Researcher: The site on this target, a VapC45 PIN like domain-containing protein from Flavobacteriaceae, mixes greasy helical surface with polar and charged groups. A binder has to cover the first without stranding the second away from water or a partner.

The target sequence is: MIIYFDENMPPHLAKGFRTIQNVENLKRKGKVFEIELLKDKFGYGVKDIEWIAQLKNNNSFIITRDIHLDKRKDEIAAYHEAGIGLFFIRGASKKANLSVWDMLLILSKQWEEIIKIVSTRKTPFSFQVTYSGKPKQMR

The starting design, a 66-residue minibinder, is: SRRRLERFVRRFAEENPGADLEELLIRLIRNPEFRRLAAAMEDGDEVAEIVMEAYAENRRRLARRQ

In silico complex, binder last:
Amino acid sequence: MIIYFDENMPPHLAKGFRTIQNVENLKRKGKVFEIELLKDKFGYGVKDIEWIAQLKNNNSFIITRDIHLDKRKDEIAAYHEAGIGLFFIRGASKKANLSVWDMLLILSKQWEEIIKIVSTRKTPFSFQVTYSGKPKQMR
Amino acid sequence: SRRRLERFVRRFAEENPGADLEELLIRLIRNPEFRRLAAAMEDGDEVAEIVMEAYAENRRRLARRQ
């Protein structure tokens, strides 16, 4: 199973969680979860249509920020059409600037639940991930 | 300065072996030495990466315990 961090997420954060999950994968009694940066997998300049098609019906998951959703409606619809599971990282308010540290705290608190959702829920889906409470399903 | 932060955080994680990542982060933020070393770093992304690497290294070490 592959979980991608998109370009809206800090790359050092993605690399850090990859390292942590690689250690956790050694303890597993089941599935292995790979963590990748979307840009590293598909490169720069590849249009969304092209790489989304490569992920279609492949049980792929994307972690992104809850920003610019008005401008991303067509993008999000294409992800869902392709059978992709989405996680939107959000702060306490829509206008709060999330630091890398804020996002690290949110993900560190919610990581086990994200992995549980990835391994148990049928795609497509969308979840909003905040510091308080468990991830909330949006679709 | 990266080396100094790395050594501090690695030692801190070893001294807090029962802490999960969230607990470790909270304890680090409250530590004056961590705040001083982290403030000297130009890129906060690197600080986050250093903490996560130290945590993973400590978890790997603990998994090798008897």
């Amino acid at each position: 199973m592959i979980i991608y961090f998109d370009e809206n997420m800090p790359p050092h954060l993605a690399k850090g969680f990859r390292t942590i999950q690689n250690v956790e994968n050694l303890k597993r009694k089941g599935k292995v979860f790979e963590i990748e940066l979307l840009k590293d997998k598909f490169g720069y300049g590849v249009k969304d249509i092209e790489w989304i098609a490569q992920l279609k019906n492949n049980n792929s998951f994307i972690i992104t920020r809850d920003i610019h959703l008005d401008k991303r409606k067509d993008e999000i619809a294409a992800y869902h059409e392709a059978g992709i599971g989405l996680f939107f990282i959000r702060g306490a308010s829509k206008k709060a600037n999330l630091s890398v540290w804020d996002m690290l705290l949110i993900l560190s608190k919610q990581w086990e639940e994200i992995i549980k959702i990835v391994s148990t829920r049928k795609t497509p889906f969308s979840f909003q991930v905040t510091y308080s409470g468990k991830p909330k399903q949006m679709r | 300065s990266r080396r100094r932060l790395e050594r501090f955080v690695r030692r801190f994680a070893e001294e807090n072996p029962g802490a999960d990542l969230e607990e470790l982060l909270i304890r680090l933020i409250r530590n004056p030495e961590f705040r001083r070393l982290a403030a000297a770093m130009e890129d906060g992304d690197e600080v986050a990466e250093i903490v996560m690497e130290a945590y993973a290294e400590n978890r790997r070490r603990l998994a090798r315990r008897q």

How do they meet?

Modeller: Binder helix 2 lies against target W101, L104, L105 and S108, while helix 4 runs along the target from H12 to K27. Every structure and binding change here is a computational prediction, not an observation. Each round is compared with the parent sequence, meaning the best design up to that point.

Researcher: What does the mutation E49G do?

Modeller: It is predicted to strengthen binding greatly. In helix 4, E49 rests against target H12 and hydrogen bonds to it, whereas glycine hardly reaches it. However, binder D45 gains contact with target P10 and hydrogen bonds to the backbone of H12 and L13. Removing the side chain plausibly lets D45 settle at the start of that target helix, where free backbone NH groups suit a carboxylate. G49 enters the parent sequence.

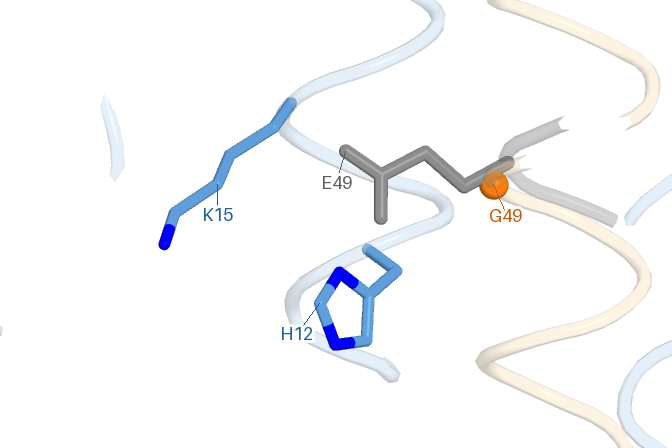
E49G beside target H12 and K15, with the old side chain in gray, the new residue in orange and target residues in blue. Throughout, dashed lines are the polar contacts of just the one model drawn; the text follows the consensus of the predictions, so the two can differ.

Researcher: What about I29M, in helix 2?

Modeller: Predicted binding is about the same, so I29 stays. Isoleucine leans on target W101, and methionine keeps that contact while also reaching L105. The extra nonpolar contact may be offset by the cost of ordering a more flexible chain.

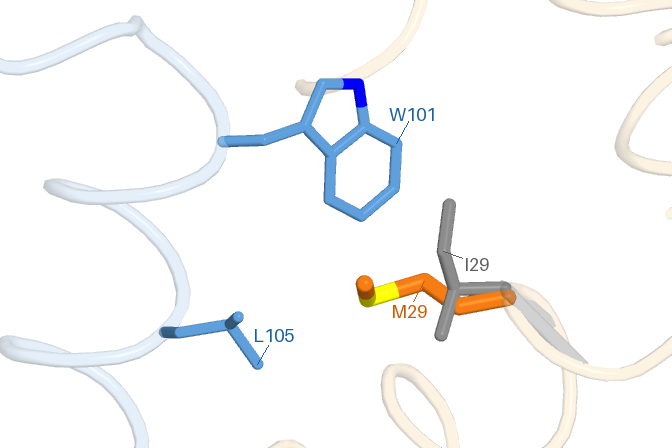
I29M with target W101 and L105.

Researcher: How does E22M+E53W fare?

Modeller: The modelled interface deteriorates sharply, and the pair is dropped. In the parent sequence, E22 in helix 2 meets target S108, K109 and Y131, hydrogen bonding to the tyrosine, while E53 in helix 4 hydrogen bonds to target T19. The variant cannot be placed reliably, so its contacts are unknown. Lost hydrogen bonds or the bulk of tryptophan could be responsible, but this round cannot separate the mutations.

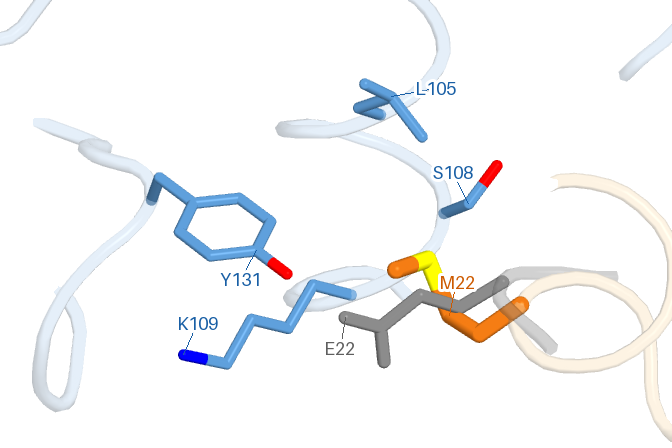
E22M among target L105, S108, K109 and Y131.

Researcher: And Y55F, in helix 4?

Modeller: This variant is predicted to bind far more weakly, so Y55 remains. Tyrosine lies against target I20, which phenylalanine only grazes. Binder V51 loses target W101, binder M52 loses target L13, and binder R59 moves away from target K27. Meanwhile, binder I29 and V47 pick up target L105 and W101, respectively. That suggests a shift across the interface, though the contacts do not show why removing a hydroxyl would cause it.

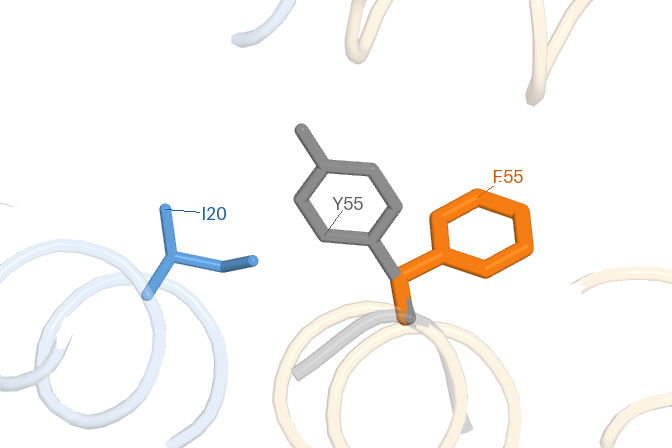
Y55F next to target I20.

Researcher: What happens with Y55D?

Modeller: It is predicted to be very harmful and is not kept. No dependable bound arrangement emerges. Aspartate is short and charged, so it probably cannot replace the ring's cover over target I20 and would be costly to bury there.

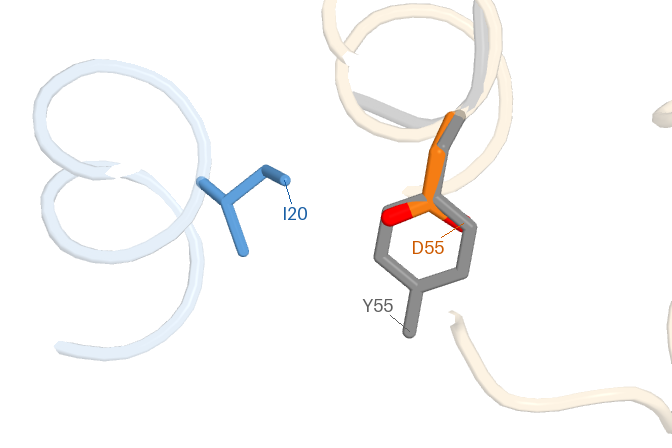
Y55D near target I20, with the variant laid onto the earlier design's pose.

Researcher: And the combination Y55D+R59Q?

Modeller: It is predicted to weaken binding severely, leaving the parent sequence as it is. R59, in binder helix 4, sits near target K27, so glutamine would remove a positive charge from beside another. Any such relief seems unable to make up for aspartate facing target I20, and the binder's placement is again uncertain.

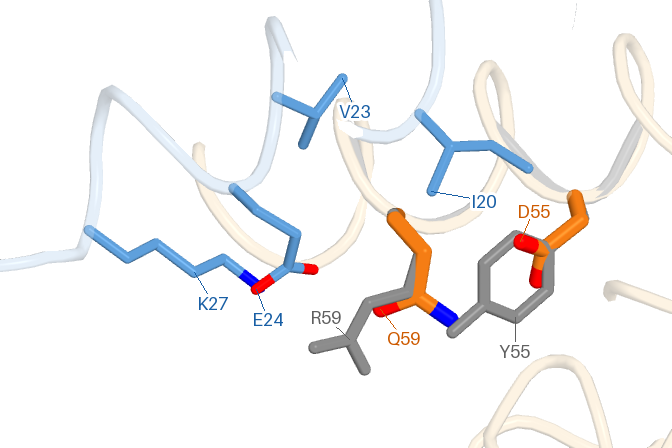
Y55D+R59Q superimposed on the earlier design's pose, with target I20, V23, E24 and K27.

Researcher: What does L21Q do in helix 2?

Modeller: Predicted binding becomes much weaker, and L21 is retained. Leucine contacts target F17 and S108. Glutamine adds a hydrogen bond to S108 but gives up F17, and binder E22, V51 and M52 lose their respective contacts with target S108, W101 and L13. A hydrogen bond that water could also supply seems poor payment for nonpolar packing against an aromatic ring.

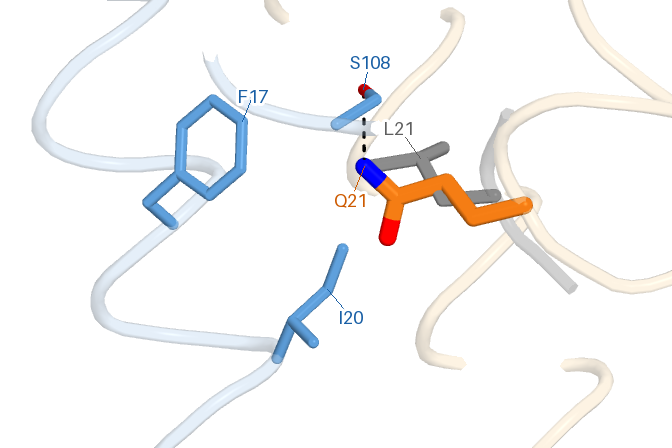
L21Q with target F17, I20 and S108.

Researcher: How about F34I+E46N?

Modeller: Together they are predicted to be highly harmful, and neither is adopted. F34, in helix 3, sits against target W101, while E46, in helix 4, only brushes target H12. Losing the aromatic partner of W101 is a reasonable suspect, but there is no trustworthy structure of this complex, and neither mutation is isolated.

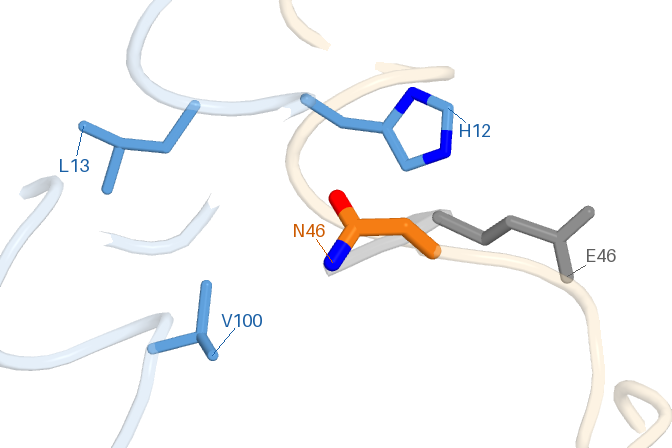
E46N overlaid on the earlier design's pose, near target H12, L13 and V100.

Researcher: What is the result of I29E?

Modeller: The modelled interface improves, and E29 joins G49 in the parent sequence. Both isoleucine and glutamate lie against target W101, so the contacts do not explain the gain. One possibility is that glutamate's methylene groups preserve the packing while its polar end suits the edge of the indole and the surrounding water.

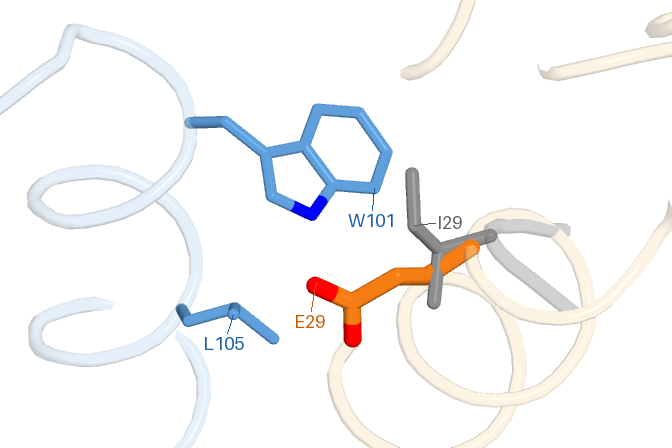
I29E beside target W101 and L105.

Researcher: From there, what does E22M+E29Q do?

Modeller: The pair is predicted to be harmless but no help, so it is not carried forward. M22 loses the hydrogen bond to target Y131, keeps its neighbours and adds target L105. Q29 stays on target W101 and hydrogen bonds to it, while binder L21 loses target F17. Gains and losses may cancel. Tolerance of methionine here casts suspicion on E53W in the earlier pair, although the surrounding sequence differs.

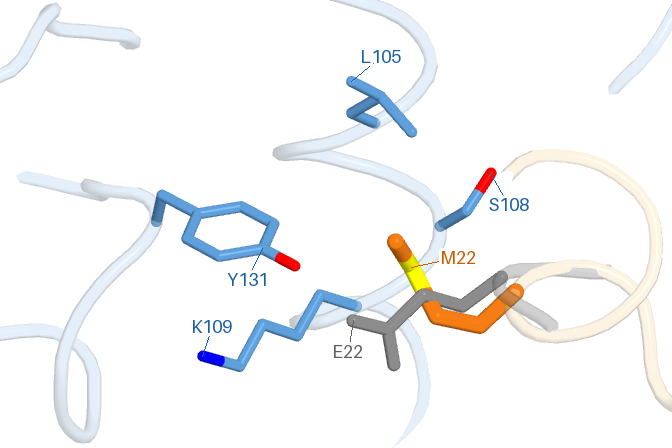
E22M facing target L105, S108, K109 and Y131.

Researcher: And R59N?

Modeller: Predicted binding hardly changes, and R59 stays. Asparagine removes the like-charge pairing with target K27 and makes only glancing contact with target V23 and E24. Binder L28 gains target W101, while binder M52 loses target L13. The repulsion may be mild to begin with, perhaps because water screens it.

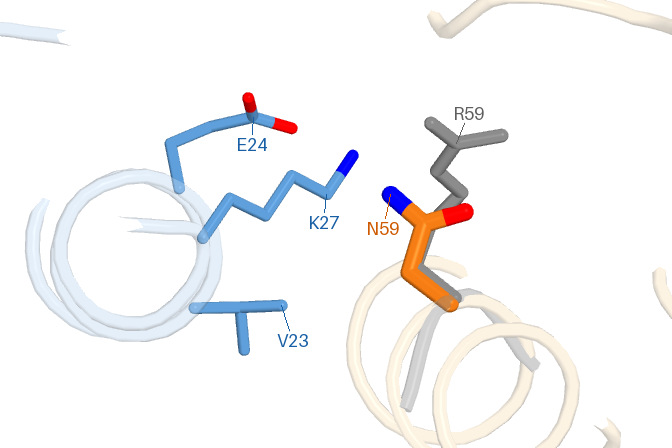
R59N near target V23, E24 and K27.

Researcher: What about M52K, in helix 4?

Modeller: It is predicted to weaken binding drastically and is discarded. Methionine nestles among target L13, G16, F17, I20 and L104, bridging two helices. The lysine variant has no reliable docked position. Although similar in length, lysine would bring a charge into a nonpolar hollow, and stripping water from that charge is the likely penalty.

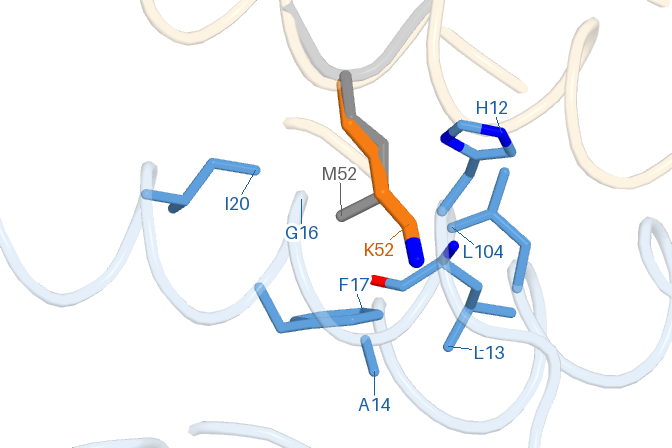
M52K laid onto the earlier design's pose, with target residues including L13, G16, F17, I20 and L104.

Researcher: How does E22Q compare with the parent sequence?

Modeller: It is predicted to bind about as tightly, so E22 is kept. Glutamine preserves the hydrogen bond to target Y131 and the contact with K109, and it adds hydrogen bonds to target S108 and the K109 backbone. The negative charge appears dispensable, and the added bonds may simply replace ones made with water.

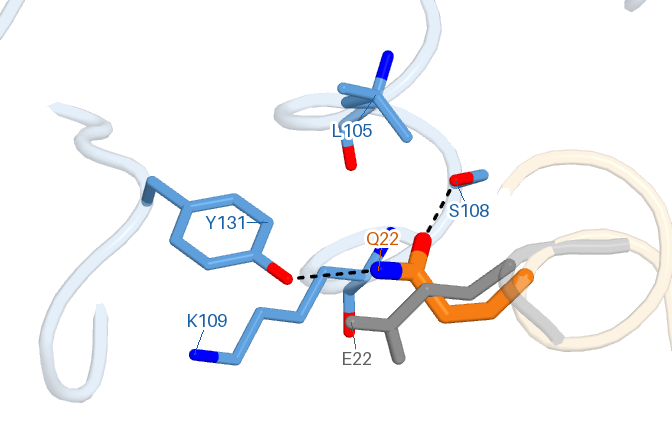
E22Q with target L105, S108, K109 and Y131.

Researcher: What comes of E22H+A63L?

Modeller: This pair is predicted to be helpful, and both mutations enter the parent sequence. Histidine keeps target S108, K109 and Y131, including the hydrogen bond to Y131, and also reaches L105. In helix 4, alanine scarcely meets target K27, whereas leucine rests against both V23 and K27, presumably using the hydrocarbon part of the lysine. Either addition could supply the gain, so neither gets the credit alone.

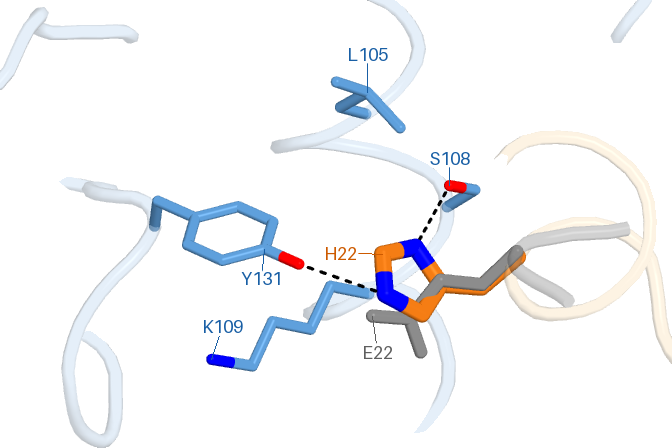
E22H among target L105, S108, K109 and Y131.

Researcher: What does Y55I do?

Modeller: The modelled interface is about as good as before, and Y55 stays. Isoleucine maintains contact with target I20. Binder H22 gains a hydrogen bond to the backbone of target L105, as binder L25 loses touch with that residue. Binder A48 takes over target L13 from binder M52, and binder R59 moves off target K27. In this parent sequence, a nonpolar side chain without a ring seems sufficient.

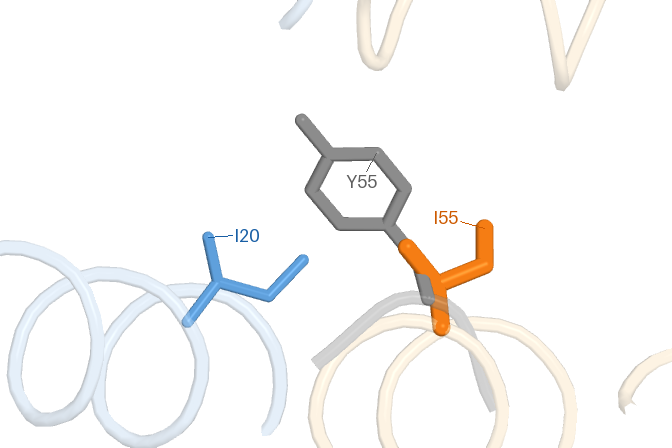
Y55I beside target I20.

Researcher: And L25V, in helix 2?

Modeller: It is predicted to be harmless, with no gain to displace L25. Valine reaches the same target residues, W101, L104 and L105, and binder I26 now meets L105 too. The patch apparently accepts a smaller hydrophobic residue while it stays covered.

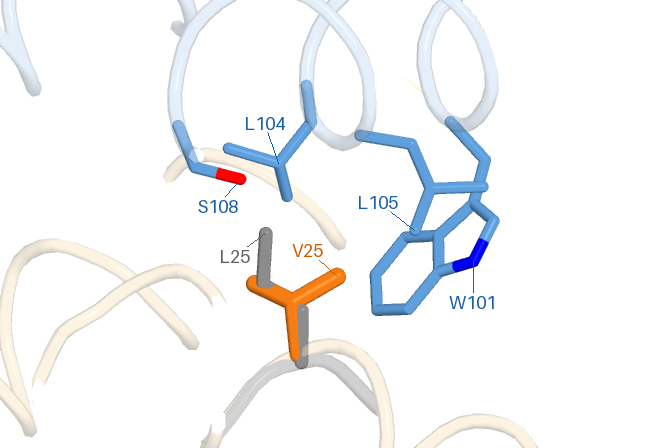
L25V with target W101, L104, L105 and S108.

Researcher: What does Y55F do in the present parent sequence?

Modeller: Predicted binding is essentially unchanged, and tyrosine is retained. Phenylalanine now holds the contact with target I20 that it nearly loses in the earlier round, where the predicted penalty is large. The two parent sequences differ at binder positions 22, 29 and 63, which may steady the interface enough to make the hydroxyl unnecessary. A mutation's effect can depend on the rest of the sequence.

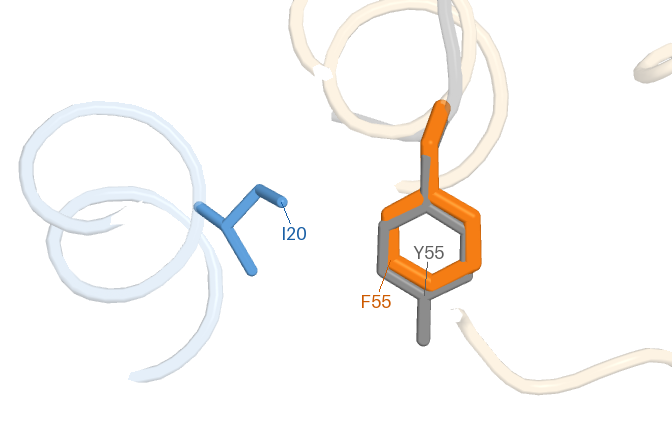
Y55F alongside target I20.

Researcher: Which design comes out best overall?

Modeller: The one carrying E22H+I29E+E49G+A63L, which is predicted to bind far more tightly than the starting design. Its interface is modelled with confidence, and it includes a hydrogen bond from binder E29 to target W101 and a salt bridge from binder R59 to target E24.

Its sequence is: SRRRLERFVRRFAEENPGADLHELLIRLERNPEFRRLAAAMEDGDEVAGIVMEAYAENRRRLLRRQ

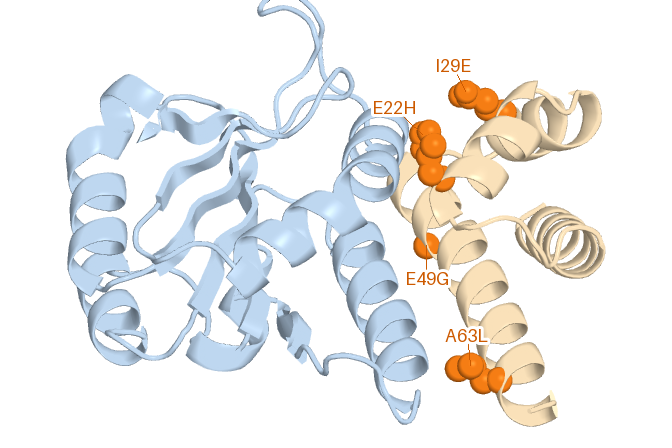
The whole final complex, with the target in pale blue, the binder in pale orange and side chains that differ from the start as orange spheres.

Researcher: So what does this target want from a binder?

Modeller: The predictions favor a nonpolar centre, with binder M52 in the hollow between the target helices, L21 against target F17, and leucine or valine at position 25 over target W101, L104 and L105. Binder position 55 needs a hydrophobic side chain on target I20. Tyrosine is the safest, with phenylalanine and isoleucine tolerated in the final background. Binder F34 on target W101 and binder E53 on target T19 look worth keeping, though that evidence comes only from paired mutations.

Around that centre, they favor glycine at binder position 49, with D45 bonding to the target backbone, and glutamate at 29 beside target W101. Histidine at 22 and leucine at 63 are favored as a pair, although position 22 accepts several chemistries. They argue against lysine at 52, aspartate at 55 and glutamine at 21, all of which put polar groups against greasy target surface. An added hydrogen bond or a removed like charge does not by itself ensure tighter predicted binding.